Q: How can a small protein grip a helical surface where oily aromatic rings lie among charged side chains? That is the problem at this site on a THUMP domain-containing protein from Candidatus Altarchaeales.

The target sequence, possibly one domain of the protein: MYLITAKYFNDAERKRIEYIIKLWEDKVNIIKPPGITFLVDGKPDEIVNELASKISEKNIDVFKLDELSLNLEKGRKKTEMSFDVDVNAVEKFVGFVMAKRKGVLKRESKKPRIKEYSVYTNKGGGDVVVKFSSGEDGKGTTKETKLLIVIEAFEPALSYLYRIITEDFEYFKEGV

The starting minibinder, 68 residues long: KFTFEFDDDDDDGISFNLSDEFVRSFTNEELQIIKERYGRRFKKKGGEKAKEMRKRFDEFFEELENFR

Folding the sequences together gives this model.
Amino acid sequence: MYLITAKYFNDAERKRIEYIIKLWEDKVNIIKPPGITFLVDGKPDEIVNELASKISEKNIDVFKLDELSLNLEKGRKKTEMSFDVDVNAVEKFVGFVMAKRKGVLKRESKKPRIKEYSVYTNKGGGDVVVKFSSGEDGKGTTKETKLLIVIEAFEPALSYLYRIITEDFEYFKEGV
Amino acid sequence: KFTFEFDDDDDDGISFNLSDEFVRSFTNEELQIIKERYGRRFKKKGGEKAKEMRKRFDEFFEELENFR
């Protein structure tokens, strides 16, 4: 039997954790510990004795925890697309798609032109980095833009994000 | 402030919540390119539901164009 702790810092994260637990309740035996659970850094003898003096010792369980090391690896997928419109239009379309996918812009650079998004879907979340390239861009506009898209996520979100994002951008190509 | 929603069996739904600031950043040409090209996703489906979605999409972009 394994103990899992999952921290959350807002209500959306809490709901995601609860949803996963609910999804898995029919697949594995999940036990939410009743009462108060806490960690003690050090020997527990004195605090356990004081607990046992005030509540029934049958209601006190003490466990020694050994850290389990998991090898969690994010996957990466990348693709490159070309568009027959100027870079400003492509940039606005990326913003439009990310609004659809509830993407939060984390970081932006203008030289090179790069945008980094955190995206969450019903199939999970991931990071999406886009880089815009065009011909020489003085003050004039070039009607040719290359978009490099890099997605990092755990499966199943990685494959899902790759599919839906590439589909959205395929519509933006001329002659689709 | 600007919201478009519809249900799509092939996606986890389409929902746009665009801020006034983002909408103001568009040129008319940028809006037209996005409307025309992204709107293609609604052309391939037939039936009454698809026609309604296309109509709602077009109305949404009229709202953006008028605000802008």

A: It has to cover the rings without stranding the charges away from water or a partner. All structures and binding changes here come from computed predictions, not laboratory measurements. Residues numbered up to 68 are the binder's, and all higher numbers are the target's. Each candidate is compared with the parent, the best design up to that point.

Q: The first candidate is K1→S, at the binder's N-terminus, where the lysine has no steady contact with the target. Does the substitution leave predicted affinity intact?

A: Predicted affinity actually increases, and this becomes the parent. S1 makes no steady contact either. Elsewhere, F22 settles against target K92, D12 leaves Y160, and R37 and R40 lose their salt bridges to E174. These shifts offer no clear explanation for the gain.

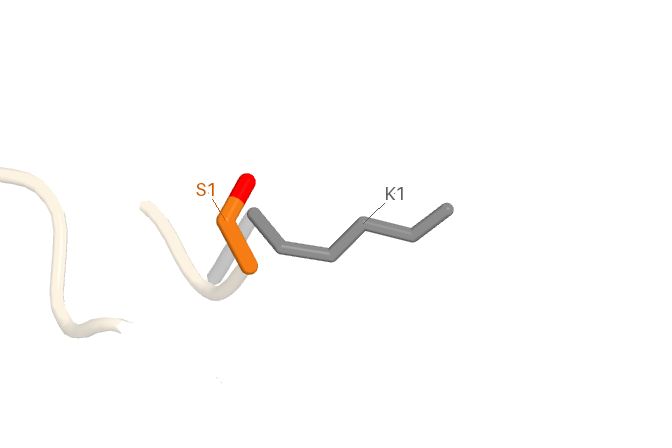
K1→S, with the old side chain gray and the new one orange; target residues, blue in the close-ups, are too distant to appear here. Here and below, any dashes link polar atoms that lie close in one sampled model; the description keeps to bonds found in a majority of the models.

Q: Binder D11, in an acidic loop, forms a salt bridge with target R101. Does D11→W weaken or strengthen the modelled association?

A: It weakens it, so D11 stays. The tryptophan finds no lasting partner on the target. The salt bridge goes too, though that need not be the cause; this loop position may simply suit a short side chain.

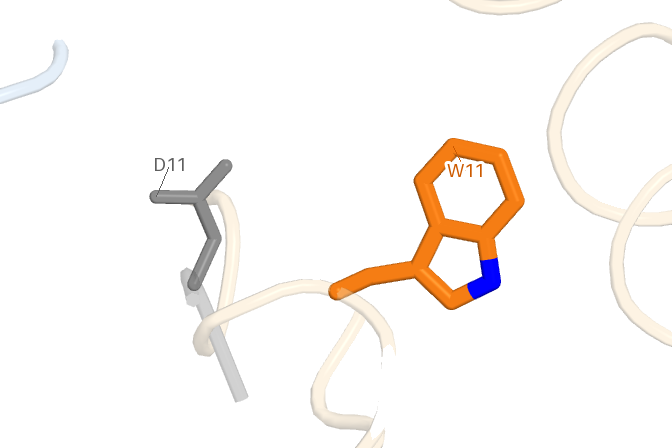
D11→W, with the old binder laid onto the new pose and no target residue near enough to draw.

Q: R37, in the binder's second helix, forms a salt bridge with target D84, hydrogen-bonds to the backbone of F172, and lies against F172 and E174. With R37→D, is the binder predicted to become less sticky?

A: Yes, far less sticky, and the substitution is dropped. The complex cannot be placed with confidence, so no new contacts can be read. Aspartate probably lacks the reach and hydrogen-bond donors of arginine, and it brings negative charge to an acidic neighborhood.

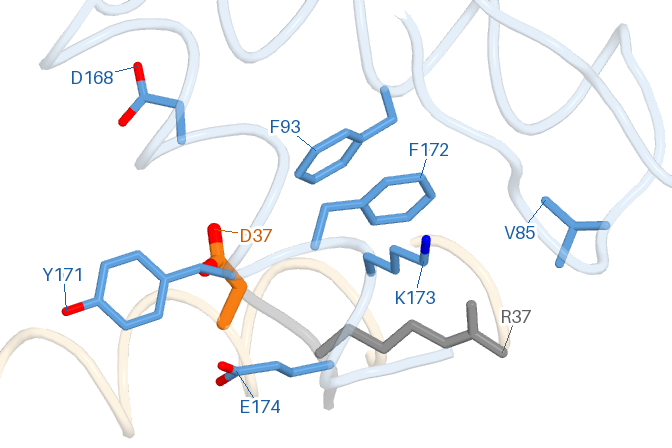
R37→D among target residues including F93, D168, F172 and E174.

Q: In the same helix, E30 rests on target A89 and pairs with K92, while sitting near the like charge of D86. Is E30→K predicted to bind less well than the parent?

A: Yes, much weaker binding is predicted, with no reliable arrangement of the complex, and E30 is kept. Lysine could complement D86, but it would also turn the attraction to K92 into repulsion, which seems to matter more.

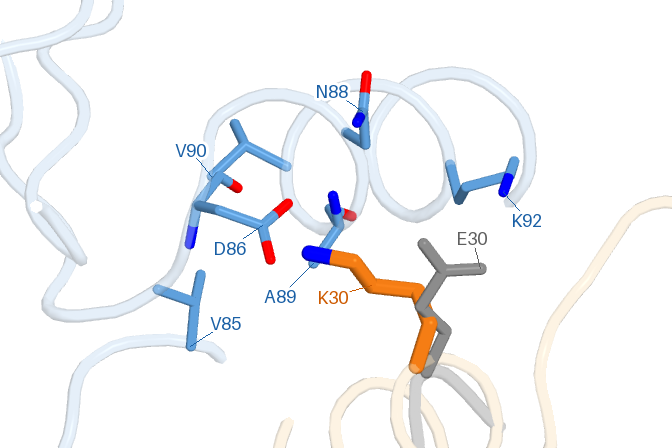
E30→K, laid onto the earlier design's pose, near target D86, A89 and K92.

Q: F16, on the binder's second strand, lies against target F96, A99 and K100. Does F16→V leave the computed affinity intact?

A: The computed affinity in fact rises, making this the new parent. Valine touches the same residues, while K44 gains contact with Y171 and I34 loses contact with F96. A ring is evidently dispensable here. Valine's branched shape favors strands, and its smaller size may let this one seat more comfortably.

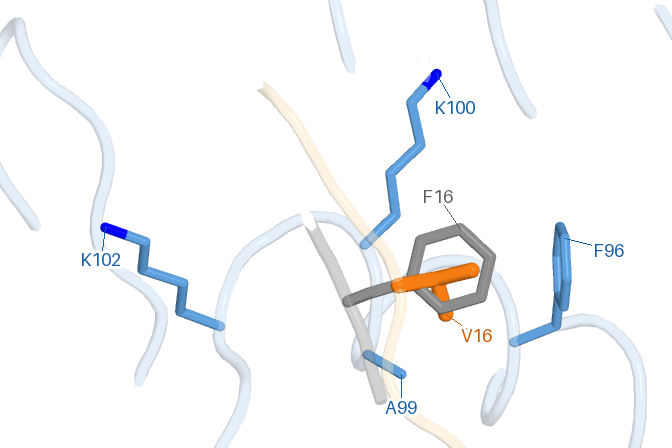
F16→V beside target F96, A99, K100 and K102.

Q: E29, in the second helix, has no steady target contact in this parent. Does E29→K weaken or strengthen the predicted association?

A: It strengthens it, and K29 is carried forward. The lysine sits near target K143, a like charge, so its own contact does not explain the gain. Elsewhere, S15 hydrogen-bonds to K102 through the backbone, I34 regains F96, I33 shifts from V85 and F172 to F93, and Y38 leaves F93. The benefit may come from that resettling.

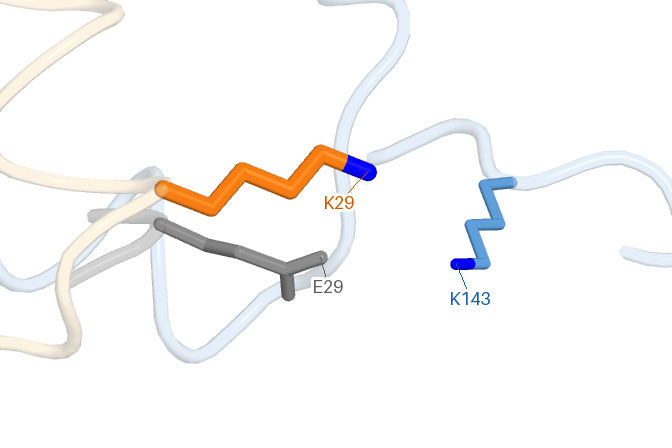
E29→K near target K143.

Q: D11 now only grazes target N122 and Y160. With D11→E, does the modelled binder become less sticky?

A: Yes, less sticky in the prediction, so the parent stands. E11 forms a salt bridge with R101 and touches N122, and D8 pairs with K100 and R101 while nearing the like charge of D168. However, the S15 backbone bond to K102 and the contact of F57 with F96 disappear. Both replacements for D11 are longer and both fare worse, suggesting that fit matters more here than a salt bridge.

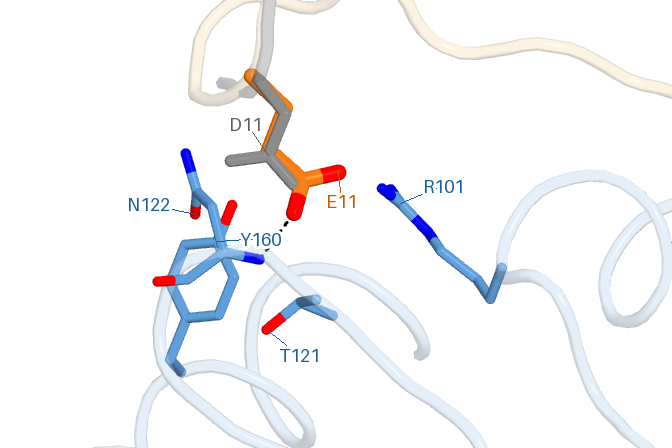
D11→E with target R101, T121, N122 and Y160.

Q: R40, in the second helix, just brushes target G175. Is R40→F expected to bind less well than the parent?

A: Yes, far weaker binding is expected, and R40 stays. F40 has no stable contact. I33 moves from F93 to F172, I34 trades F172 for K92, R37 reaches G175, and the S15 backbone bond is lost. An oily ring may unsettle this polar edge, though the arginine's faint contact hardly accounts for so large a drop.

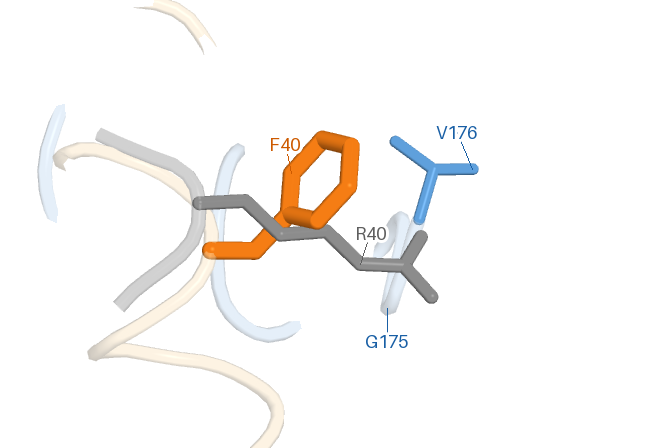
R40→F near target G175 and V176.

Q: N17, on the second strand, lightly touches target A99 and K102. Does N17→T leave predicted affinity intact?

A: Yes, predicted affinity is about the same, and the parent is retained. T17 only skims A99, while D11 picks up salt bridges with K100 and R101. The position is probably too peripheral for this polar exchange to matter.

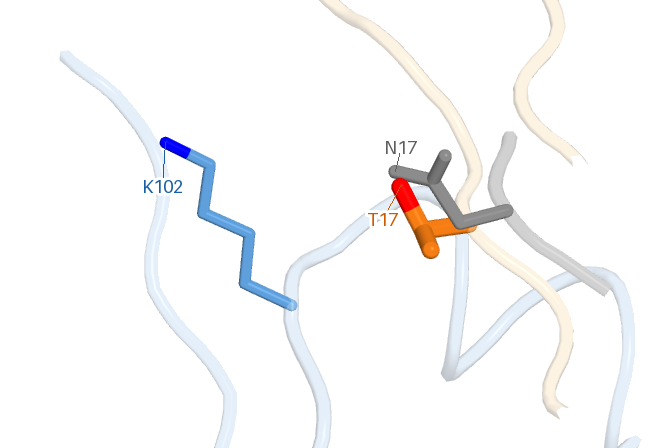
N17→T near target K102.

Q: Y38, in the second helix, nestles against target F96, D168, Y171 and F172, and hydrogen-bonds to K100 and D168. Does Y38→F weaken or strengthen the computed association?

A: It weakens it, so tyrosine remains. F38 touches F96, K100 and F172, and I34 gains K92, but the hydrogen bonds and the contact with Y171 are gone. Since only a hydroxyl is removed, that group likely earns its place by satisfying charged residues beside the aromatic patch.

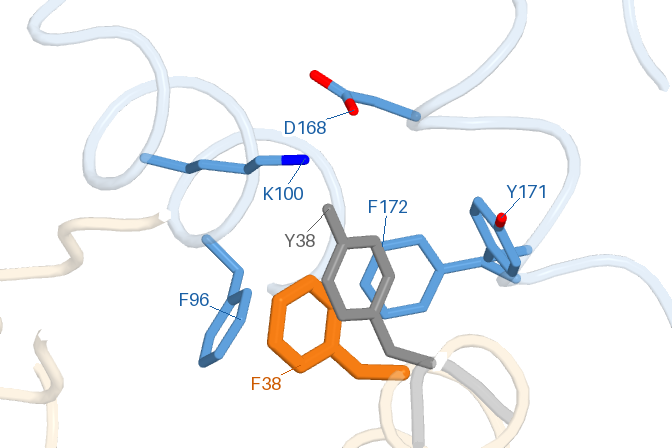
Y38→F among target F96, K100, D168, Y171 and F172.

Q: K43, in a loop after that helix, makes no lasting target contact. With K43→V, is the binder predicted to become less sticky?

A: No, it is predicted to be about equally sticky, and the parent is unchanged. V43 also stays out of the interface, which probably explains the tolerance. D11 again pairs with K100 and R101, with no evident benefit.

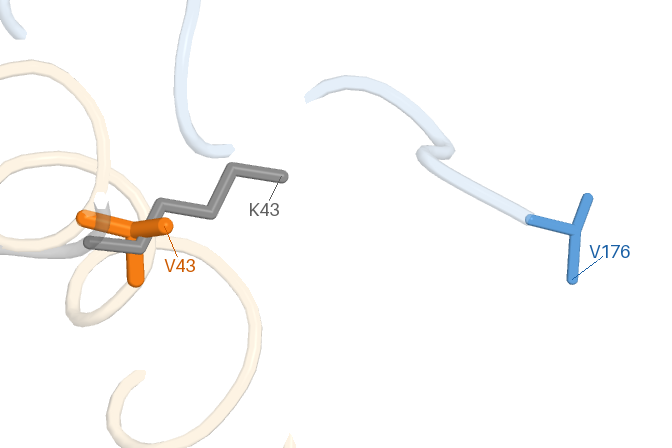
K43→V near target V176.

Q: F26, in the loop between the binder's first two helices, lies against target K92. Would F26→H be predicted to bind less well than the parent?

A: Yes, far weaker binding is predicted, and F26 is kept. The prediction settles on no dependable way for the proteins to meet. Histidine is smaller and more polar, so it may cover the hydrocarbon stem of K92 poorly or give less support to the binder's own turn.

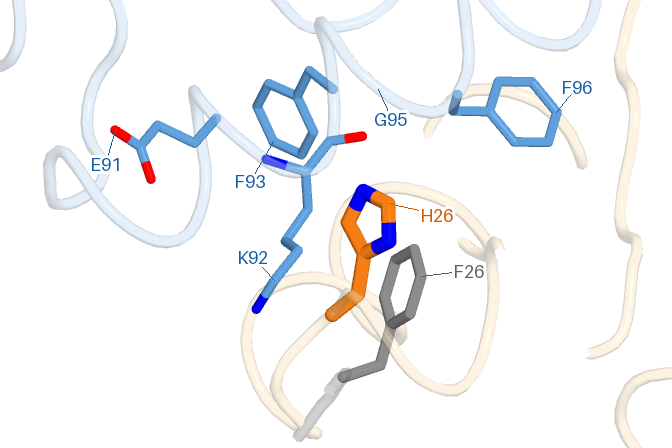
F26→H, laid onto the earlier design's pose, near target E91, K92, F93 and F96.

Q: D10, in the acidic loop, makes only glancing contact with target Y160. Does D10→V leave the modelled affinity intact?

A: Yes, modelled affinity is essentially intact, and the parent stays. V10 has no steady partner, while D11 once more bridges to K100 and R101. The aspartate at position 10 appears to contribute little.

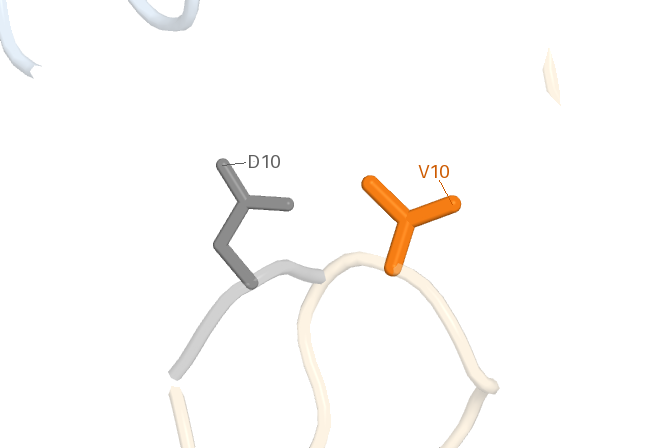
D10→V, with the old binder laid onto the new pose and no target residue within drawing range.

Q: E30 still rests on target A89 and pairs with K92, close to D86. Does E30→R weaken or strengthen the predicted association?

A: It weakens it greatly, leaving no trustworthy arrangement of the complex, so E30 remains. Arginine fares like lysine, supporting the inference that a long, positive side chain is unwelcome beside K92.

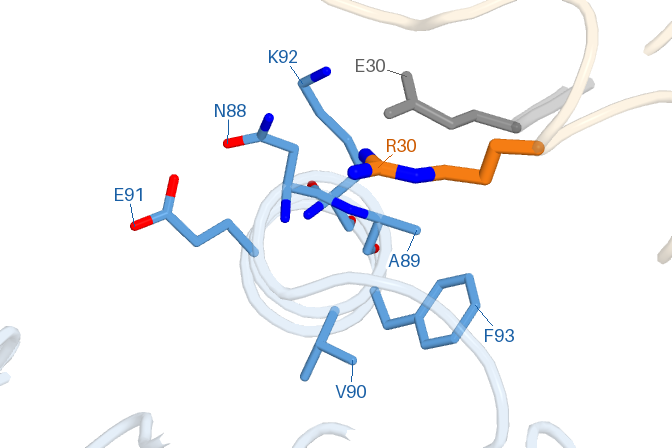
E30→R, laid onto the earlier design's pose, near target N88, A89, K92 and F93.

Q: R37 still pairs with target D84, lies on F172 and hydrogen-bonds to its backbone. With R37→Y, does the binder become less sticky in the prediction?

A: Yes, it is predicted to be far less sticky, and arginine is retained. The binder's placement is too uncertain to assign contacts. Tyrosine offers bulk that aspartate lacks, but neither can form a salt bridge with D84. Arginine's combination of reach, positive charge and hydrogen bonding probably matters.

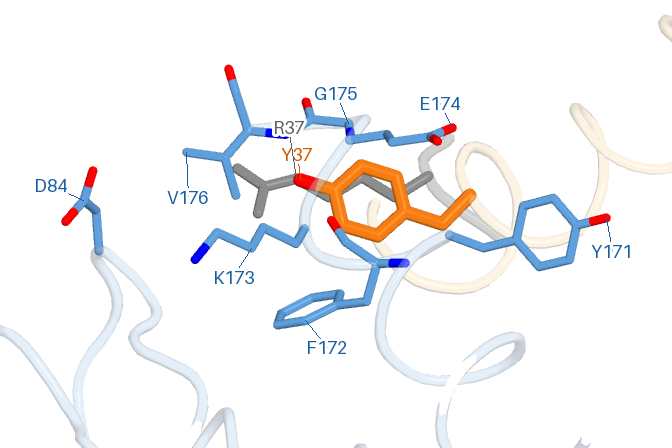
R37→Y near target D84, Y171, F172 and E174.

Q: Which design is best overall?

A: The one carrying K1→S, F16→V and E29→K. It is predicted to bind far better than the start, with a confidently modelled interface.

Its sequence: SFTFEFDDDDDDGISVNLSDEFVRSFTNKELQIIKERYGRRFKKKGGEKAKEMRKRFDEFFEELENFR

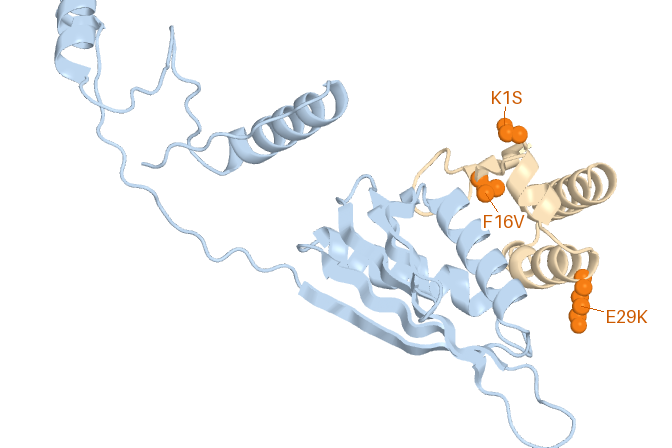
The final complex, with the target pale blue, the binder pale orange and the side chains that differ from the start as orange spheres.

Q: What does this target want from a binder?

A: The predictions favor a hydrophobic center with well-matched polar groups around it. V16, L18, I34, Y38, F57 and F61 gather on target F96, while I33 and I34 cover F93, although several of these positions are untested. Valine does better than phenylalanine at 16, and phenylalanine much better than histidine at 26, against K92.

Around that center, they favor glutamate at 30 for K92, arginine at 37 for D84 and the F172 backbone, and tyrosine at 38 for K100 and D168. Serine at 1, lysine at 29 and arginine at 40 are preferred for less clear reasons, while positions 10, 17 and 43 tolerate the substitutions tried.

They argue against positive charge at 30, replacing R37, removing the Y38 hydroxyl, phenylalanine at 40 and longer side chains at 11. Extra salt bridges from the acidic loop bring no predicted advantage in these candidates.